The binder covers a stretch of β-strands, and the loops at their edge, on an acyl-CoA thioesterase from Amycolatopsis. This surface mixes positively charged side chains with small hydrophobic and polar ones, and prolines line its rim. The structures here are all models, so every effect on binding is a prediction and none is a measurement.

Target sequence: MEAPALQAPIRPDSSLSRRDRYPLWHDVPTRYGDLDPLGHVNNVAITRLYEEARVLFEQTLRQRHAFRPARGMLVQLNVHYLGETRYPEPVQIGTGIKRLGRASYTLAQAMYQGGRCVGVSDATVAHVPADGPGPLPDDFRSALETALLR

Starting binder, a 92-residue minibinder: GKDEMSSEEYKELAEYILKEAEKEIILELRVKGEVDADKILNKAENKVEEYFEEDDDDDEDRMYELIVIVLKKVFELIKKEAKKNKKKKKGH

The two are predicted to dock like this:
């Protein structure tokens, strides 16, 4: 990671690390096979942990709200590494909706381990049903609205 | 139909929307040193939708394809302009 003055212009809102911003939380296990030579969970694996939590987030919404499964296309992913992630402890990942657009939305996520925030992420997803891009269906939008970032 | 846009017209609309987004990105970087990407993304989507709200249902699939393209390009613009801003601060 380069010096702070060279960080990307889309840098995280510092409040995204706050636990109380997130309406839904999921435990995601760490894996021995994901460790780098120094014994920490490698950065590629970190992105997979966030992705797992996004899948679990959608499943939780489907359990609470009636909407048809929809495929999204990941338009942009930003990941910020704030601390080292270790094995074998699971991580806890909070997820909330940071932005709702007409045909896209942005999720924010915070990753915790041992009571510490070890990272934050946001992901912008375009709604792409089987026949190509389309608007967020009303039922899906309503479900997302119940999980807005606080 | 008479309401259908050509591929060239879709490109011109995208370029117009992106030119407006670029102006806002440059201004925010100069004034604040950072960009509110959420605001810019929503504005860009709304501009595409406003253009198609004249009830040209034949073009709806094209509208959403355009929205995806514009979202991707807005992120590219943000990265490009931030890089220029850093070079100006270092480059004298």
């Amino acid at each position: 990671m380069e010096a702070p003055a060279l960080q990307a212009p889309i840098r995280p809102d510092s409040s995204l690390s706050r636990r109380d911003r997130y309406p839904l939380w999921h435990d995601v296990p760490t894996r021995y096979g994901d460790l780098d030579p120094l014994g920490h969970v490698n950065n590629v694996a970190i992105t997979r942990l966030y992705e797992e939590a996004r899948v679990l987030f959608e499943q939780t919404l489907r359990q609470r709200h009636a909407f048809r499964p929809a495929r999204g296309m990941l338009v942009q992913l930003n990941v910020h590494y704030l601390g080292e992630t270790r094995y074998p402890e699971p991580v806890q990942i909070g997820t909330g909706i940071k932005r709702l657009g007409r045909a896209s939305y942005t999720l924010a996520q915070a990753m915790y381990q041992g009571g510490r925030c070890v990272g934050v992420s946001d992901a912008t997803v375009a709604h792409v049903p089987a026949d190509g891009p389309g608007p967020l269906p009303d039922d899906f939008r309503s479900a997302l609205e119940t999980a807005l970032l606080r | 139909g008479k309401d259908e846009m050509s591929s060239e017209e879709y490109k011109e609309l995208a370029e117009y929307i992106l030119k407006e987004a670029e102006k806002e990105i440059i201004l925010e970087l100069r004034v604040k040193g950072e960009v509110d990407a959420d605001k810019i993304l929503n504005k860009a989507e709304n501009k595409v939708e406003e253009y198609f709200e004249e009830d040209d249902d034949d073009d709806e699939d094209r509208m959403y394809e355009l929205i995806v393209i514009v979202l991707k390009k807005v992120f590219e613009l943000i990265k490009k302009e931030a890089k220029k801003n850093k070079k100006k601060k270092k480059g004298h």

The binder meets the target mainly through its second and third helices. Helix 2 is acidic: D38 forms a salt bridge with the target's K98, and E49 forms one with its R102. Between them, the binder's L41 and N42 lie against the target's R99, while E45 hydrogen-bonds to the target's S104 and to the backbone of R102 and A103.

Helix 3 makes mostly nonpolar contacts. Its Y64, E65 and V68 gather around the target's P133, and its F75 rests on the target's V75, Q76 and T124. Farther along, the binder's I78 and A82 reach the target's I10 and P9. Every swap below is in the binder and is made on the best design so far.

The first trial combines D38N and E49D, and the variant is predicted to bind more weakly than the start. It cannot be placed on the target with confidence, so its contacts are unknown. Both original residues make salt bridges from helix 2. Asparagine removes the charge facing the target's K98, and aspartate keeps the charge facing its R102 but shortens the reach. Either change could loosen the helix, and the trial does not separate them.

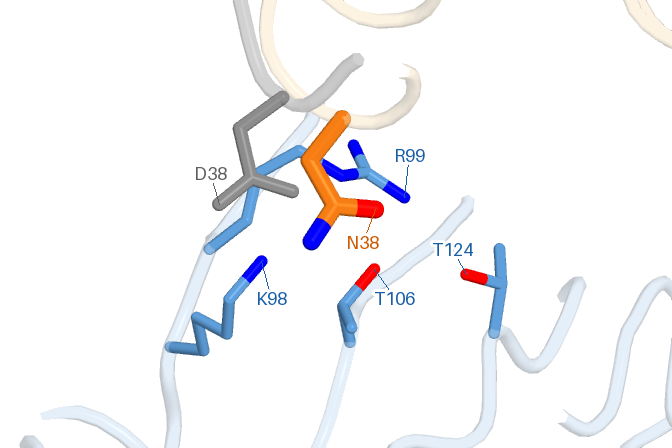
D38N, with the variant laid onto the earlier design's pose, shows the old side chain in gray, the new one in orange and the target's K98, R99, T106 and T124 in blue. The close-ups each come from a single predicted structure, whose polar contacts are dashed; some don't hold up in repeat predictions, and the text doesn't count them.

N42D, also in helix 2, is predicted to be helpful. The asparagine lies against the target's R99 and hydrogen-bonds to it, whereas the aspartate keeps that contact and forms a salt bridge. The two side chains are nearly the same shape, so the gain probably comes from placing a negative charge beside the arginine. The binder's E45 loses its contact with the target's G101, but the balance is favorable, and D42 is carried forward.

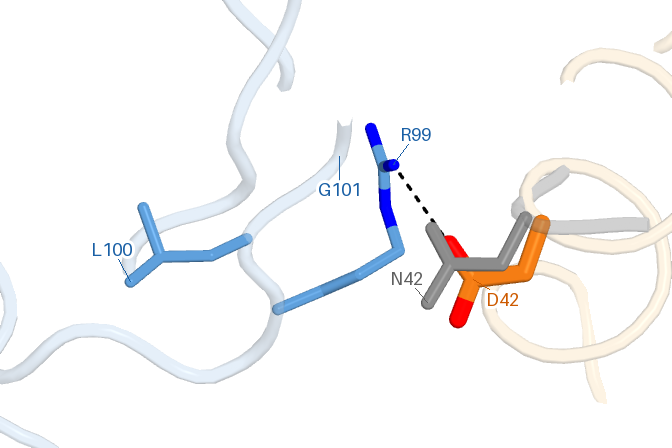
N42D is shown with the target's R99, L100 and G101.

With L41N and D61K together, the design is predicted to bind more tightly. In helix 2, the leucine only leans on the target's R99, while the asparagine does so and also hydrogen-bonds to the target's Q76. In helix 3, D61 has no steady partner, and the lysine grazes the target's D131, putting a positive charge near an acid.

Other contacts shift too. The binder's L71 gains a backbone hydrogen bond with the target's Q76, and the binder's F75 trades the target's V75 and T124 for L77. The new hydrogen bonds and the better charge match are both plausible causes, so neither swap can take the credit alone. Both are kept.

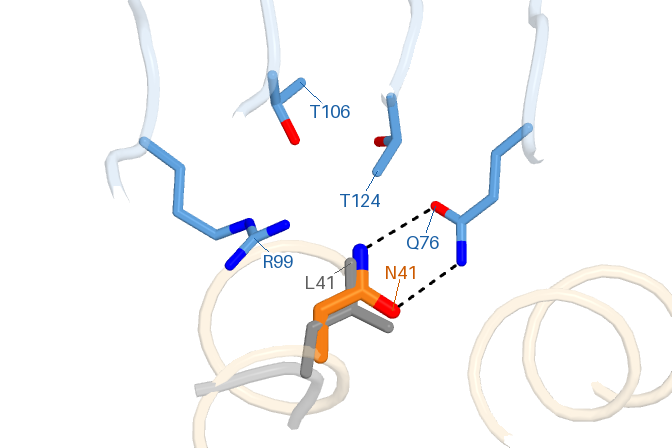
L41N is shown with the target's Q76, R99, T106 and T124.

Pairing E34D with A82G gives a far poorer predicted binder, with no reliable placement on the target. E34, in the loop before helix 2, has no steady target contact, and A82 in helix 3 only brushes the target's I10. Such slight contacts do not explain so large a loss. Glycine tends to destabilize helices, and a shorter acid could alter the loop, so the cause may lie in the binder's own shape. Both swaps are dropped.

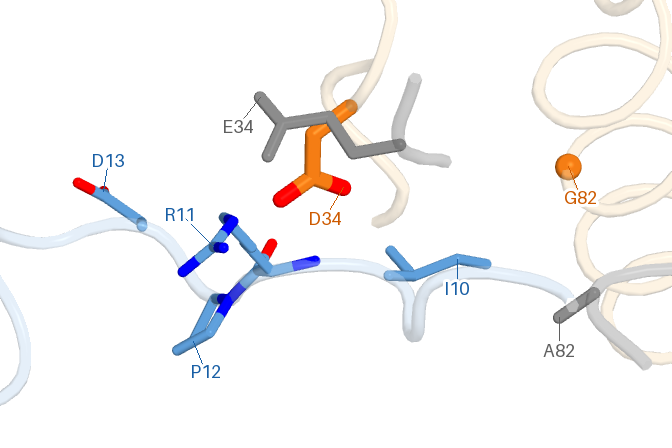
E34D and A82G are shown with the target's I10, R11, P12 and D13.

K84L is predicted to be harmless, though it brings no gain. Neither the lysine nor the leucine makes steady contact with the target from this part of helix 3, so the added hydrophobic surface has no partner there. The best design so far keeps K84.

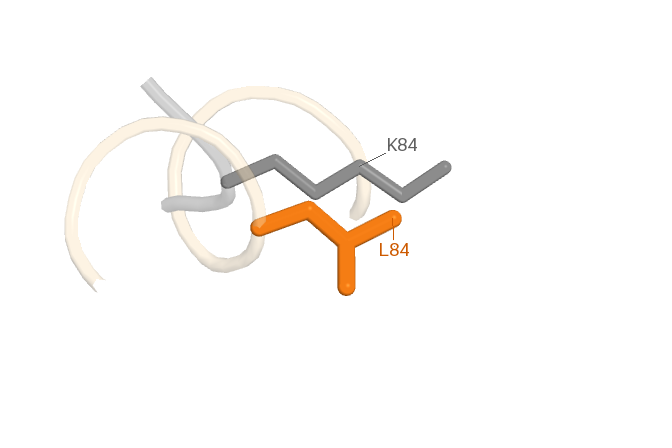
K84L is shown with no target residue close enough to be drawn.

For K72M, in helix 3, the predicted effect is positive. Both the lysine and the methionine lie against the target's V75. Methionine is similarly long and flexible but has no charged tip, which likely suits a hydrophobic neighbor better. The partner stays the same while the chemistry of the contact changes, and M72 joins the best design so far.

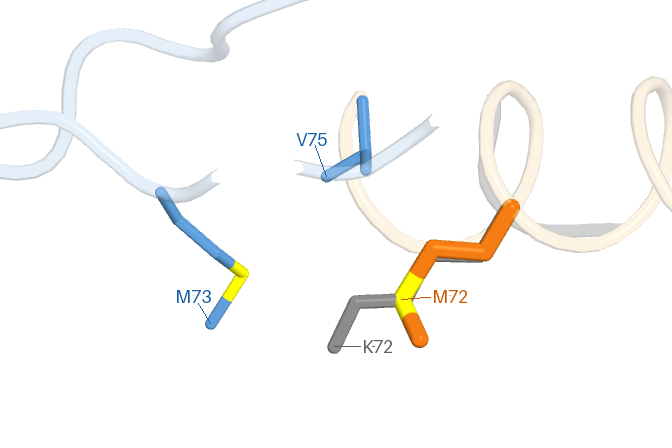
K72M is shown with the target's M73 and V75.

G33I and K89W together are predicted to be very harmful, and the model no longer settles on a trustworthy complex. Both positions face the target's N-terminal segment: the binder's loop residue G33 lightly touches A8 and P9, and its K89, late in helix 3, rests against Q7. Isoleucine may not tolerate a backbone turn that glycine allows, or tryptophan may crowd the target. With no new contacts to inspect, these remain guesses, and neither swap is kept.

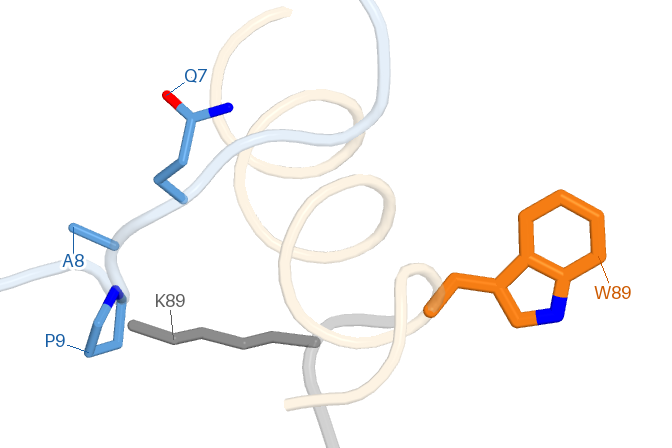
K89W, with the variant laid onto the earlier design's pose, is shown with the target's Q7, A8 and P9.

A37T with E65A makes a better predicted binder. In helix 2, A37 has no steady contact, while the threonine just reaches the target's I10 and Q76. In helix 3, the glutamate lies against the target's P133, which the smaller alanine only skims. Nearby, the binder's V68 gains a contact with the target's A126.

Removing a charged side chain from beside the proline may let helix 3 sit closer, and the threonine may fill a little space at the edge. Their separate contributions are unknown, and both are carried forward.

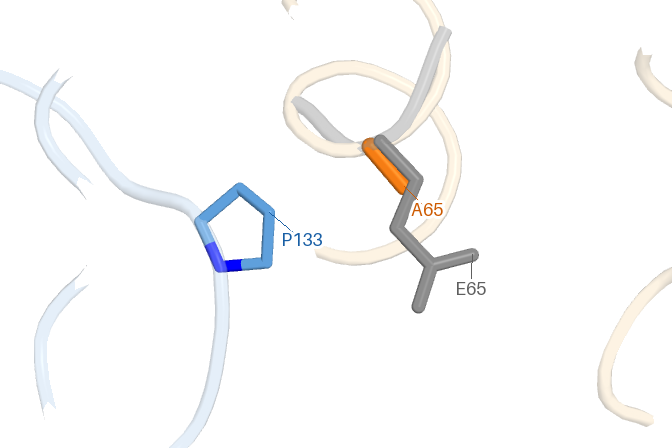
E65A is shown beside the target's P133.

F75N, in helix 3, is predicted to be harmful. The phenylalanine spans the target's Q76 and L77, but the asparagine reaches only Q76, and the binder's V68 loses its contact with the target's A126. A new hydrogen bond from the binder's K79 to the backbone of the target's L77 does not make up the difference. This strand seems to favor a broad nonpolar side chain, and F75 stays.

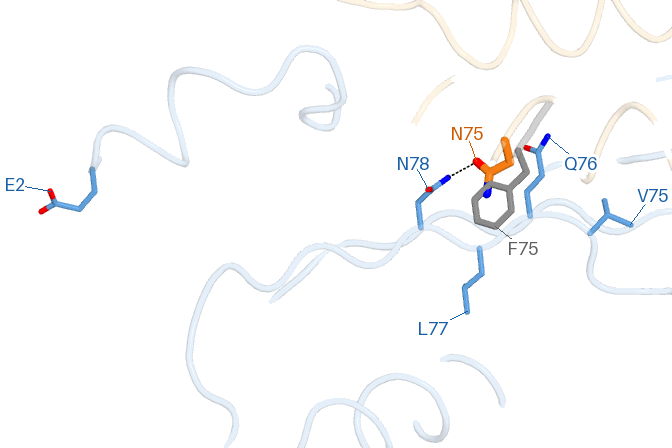
F75N is shown with the target's E2, V75, Q76, L77 and N78.

After Y64H, also in helix 3, the design is predicted to bind much more weakly. The tyrosine lies against the target's R102 and hydrogen-bonds to it, while also covering A103, P133, G134 and P135. Histidine keeps those nonpolar and loop contacts but loses R102, presumably because it is too short. The binder's E60 forms a salt bridge with that arginine instead, evidently a poor substitute. The tyrosine is retained.

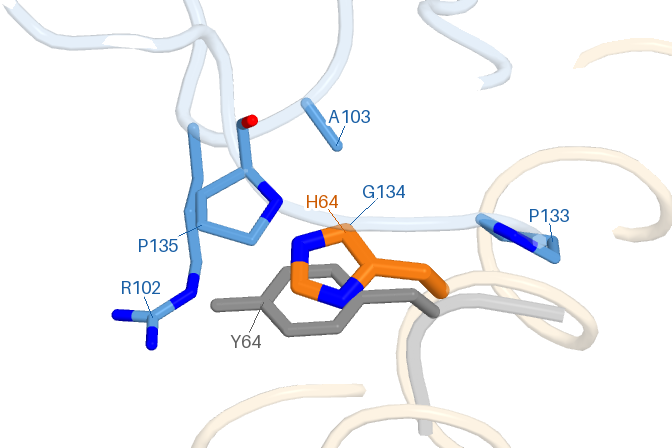
Y64H is shown with the target's R102, A103, P133, G134 and P135.

The combination of L29V and K61R leaves predicted binding about the same. In helix 1, the valine makes fuller contact with the target's I10 than the leucine does, and the binder's K32 gains a backbone hydrogen bond with the target's R11. In helix 3, the arginine loses the lysine's faint contact with the target's D131. These peripheral changes may be minor or may cancel, and neither swap is adopted.

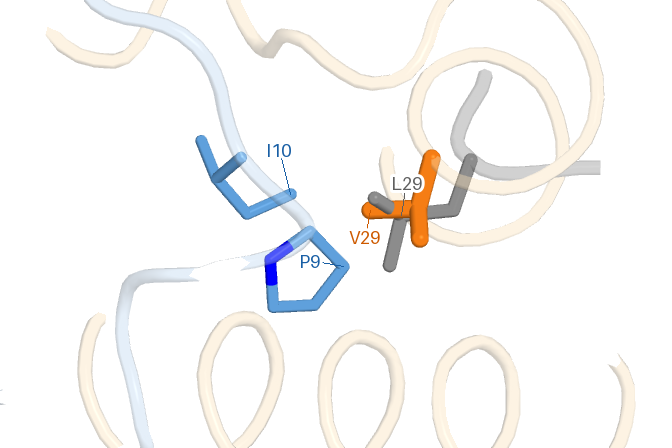
L29V is shown with the target's P9 and I10.

The predicted effect of R62A with F75Q is negative. Position 62 in helix 3 has no steady target contact as either residue. The glutamine at 75 stays against the target's Q76 and hydrogen-bonds to N78 and the backbone of L77, but it gives up the ring's nonpolar contact with L77. The binder's Y64 also stops lying against the target's R102, and its V68 leaves the target's A126.

An effect of R62A cannot be excluded, but the resemblance to F75N suggests that added hydrogen bonds do not repay the loss of the ring. Both swaps are set aside.

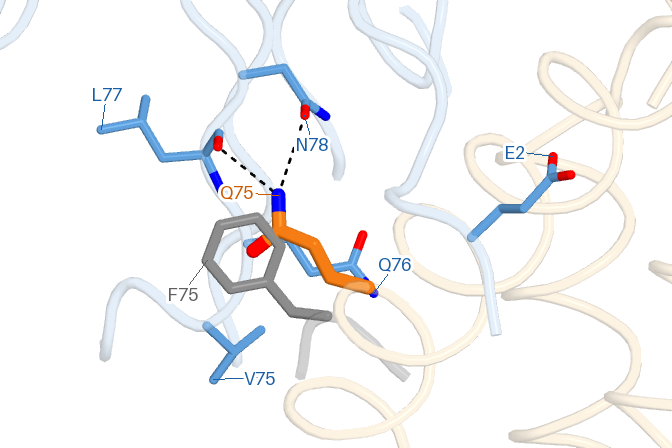
F75Q is shown with the target's E2, V75, Q76, L77 and N78.

Y64I is predicted to be strongly harmful. Like histidine, isoleucine still touches the target's A103, P133, G134 and P135 but loses R102, which pairs with the binder's E60 instead. The binder's V68 also loses the target's P133, while its F75 gains the target's N78. A polar ring and a branched hydrocarbon thus share the same deficit, which suggests that tyrosine's length and hydroxyl matter here. Y64 remains.

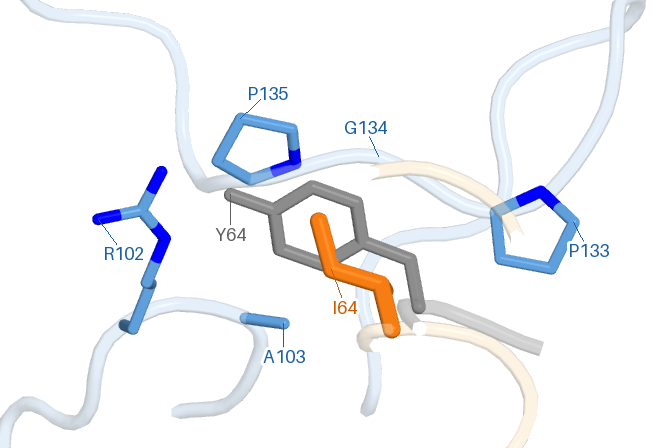
Y64I is shown with the target's R102, A103, P133, G134 and P135.

F75N, this time with K90A, yields a poorer predicted binder. The contacts change as they do with F75N alone: the target's L77 and A126 lose their nonpolar partners, and the binder's K79 hydrogen-bonds to the L77 backbone. Position 90, at the end of helix 3, has no steady target contact before or after. F75N is enough to account for the result, and neither swap is kept.

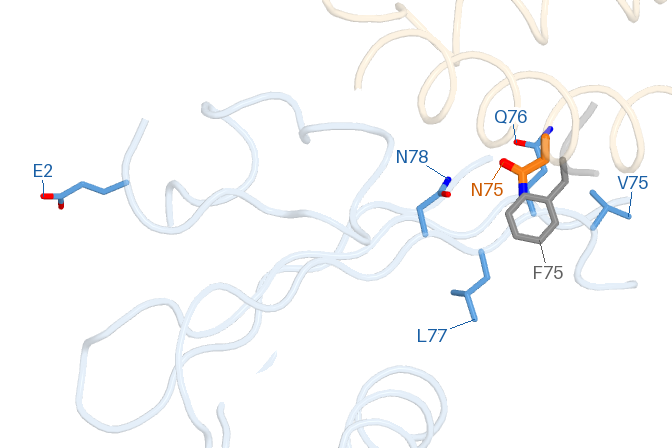
F75N is shown with the target's E2, V75, Q76, L77 and N78.

E60Q has a roughly neutral predicted effect. Glutamate and glutamine alike only graze the target's R102 from helix 3. The E60 salt bridge appears in the variants that replace Y64, so with the tyrosine in place this charge probably contributes little. The design keeps E60.

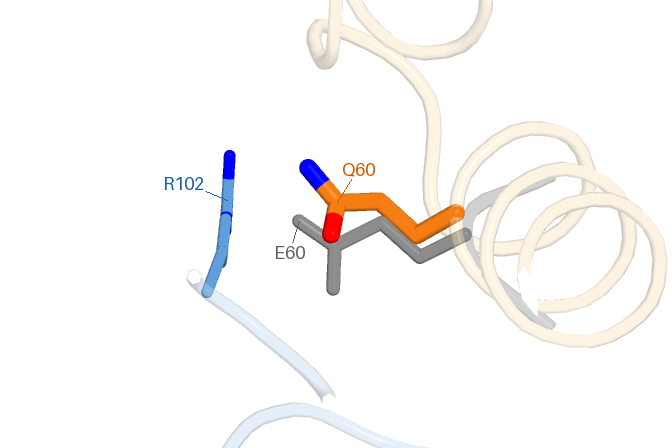
E60Q is shown beside the target's R102.

The best design overall carries A37T, L41N, N42D, D61K, E65A and K72M. It is predicted to bind much more tightly than the start, and its interface is modeled with confidence.

Final binder: GKDEMSSEEYKELAEYILKEAEKEIILELRVKGEVDTDKINDKAENKVEEYFEEDDDDDEKRMYALIVIVLMKVFELIKKEAKKNKKKKKGH

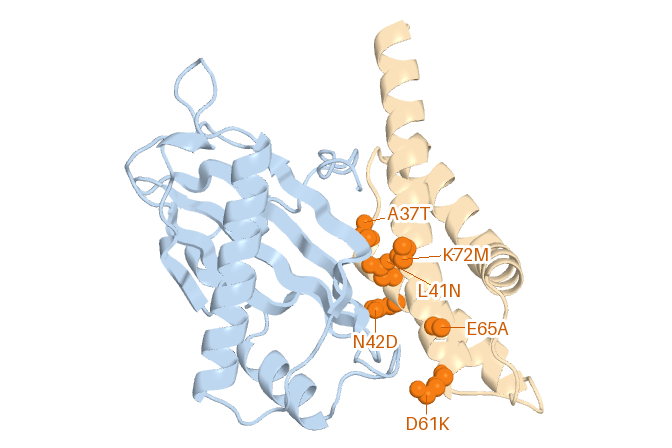
The whole final complex is shown with the target in pale blue, the binder in pale orange and the side chains that differ from the start as orange spheres.

On this target, the predictions favor acidic side chains along helix 2, facing the basic strand. In the final model, the binder's D38 pairs with the target's K98, and both D42 and E45 pair with its R99. E45 also hydrogen-bonds to the target's S104 and R102 backbone. A small polar residue fits binder position 41, where it can reach the target's Q76, although that swap is never tested alone.

Along helix 3, the predictions favor tyrosine at 64, linking the target's R102 to the P133–P135 loop, and phenylalanine at 75, over the target's Q76 and L77. The binder residues between them are hydrophobic: I67 meets the target's A103, V68 its A126 and P133, L71 its V75, and M72 its M73 and V75.

The models argue against shortening Y64, replacing F75 with a polar amide, or weakening the acids at 38 and 49 together. The paired swaps that add glycine to helix 3, or add bulk near the target's N-terminal segment, also warrant caution, though the residue responsible in each is unknown. Changes at the fringe, such as at binder positions 60 and 84, offer little. The predicted gains that trace to a single swap both match an existing contact to its partner, with an acid against the target's R99 and an uncharged, nonpolar chain against its V75.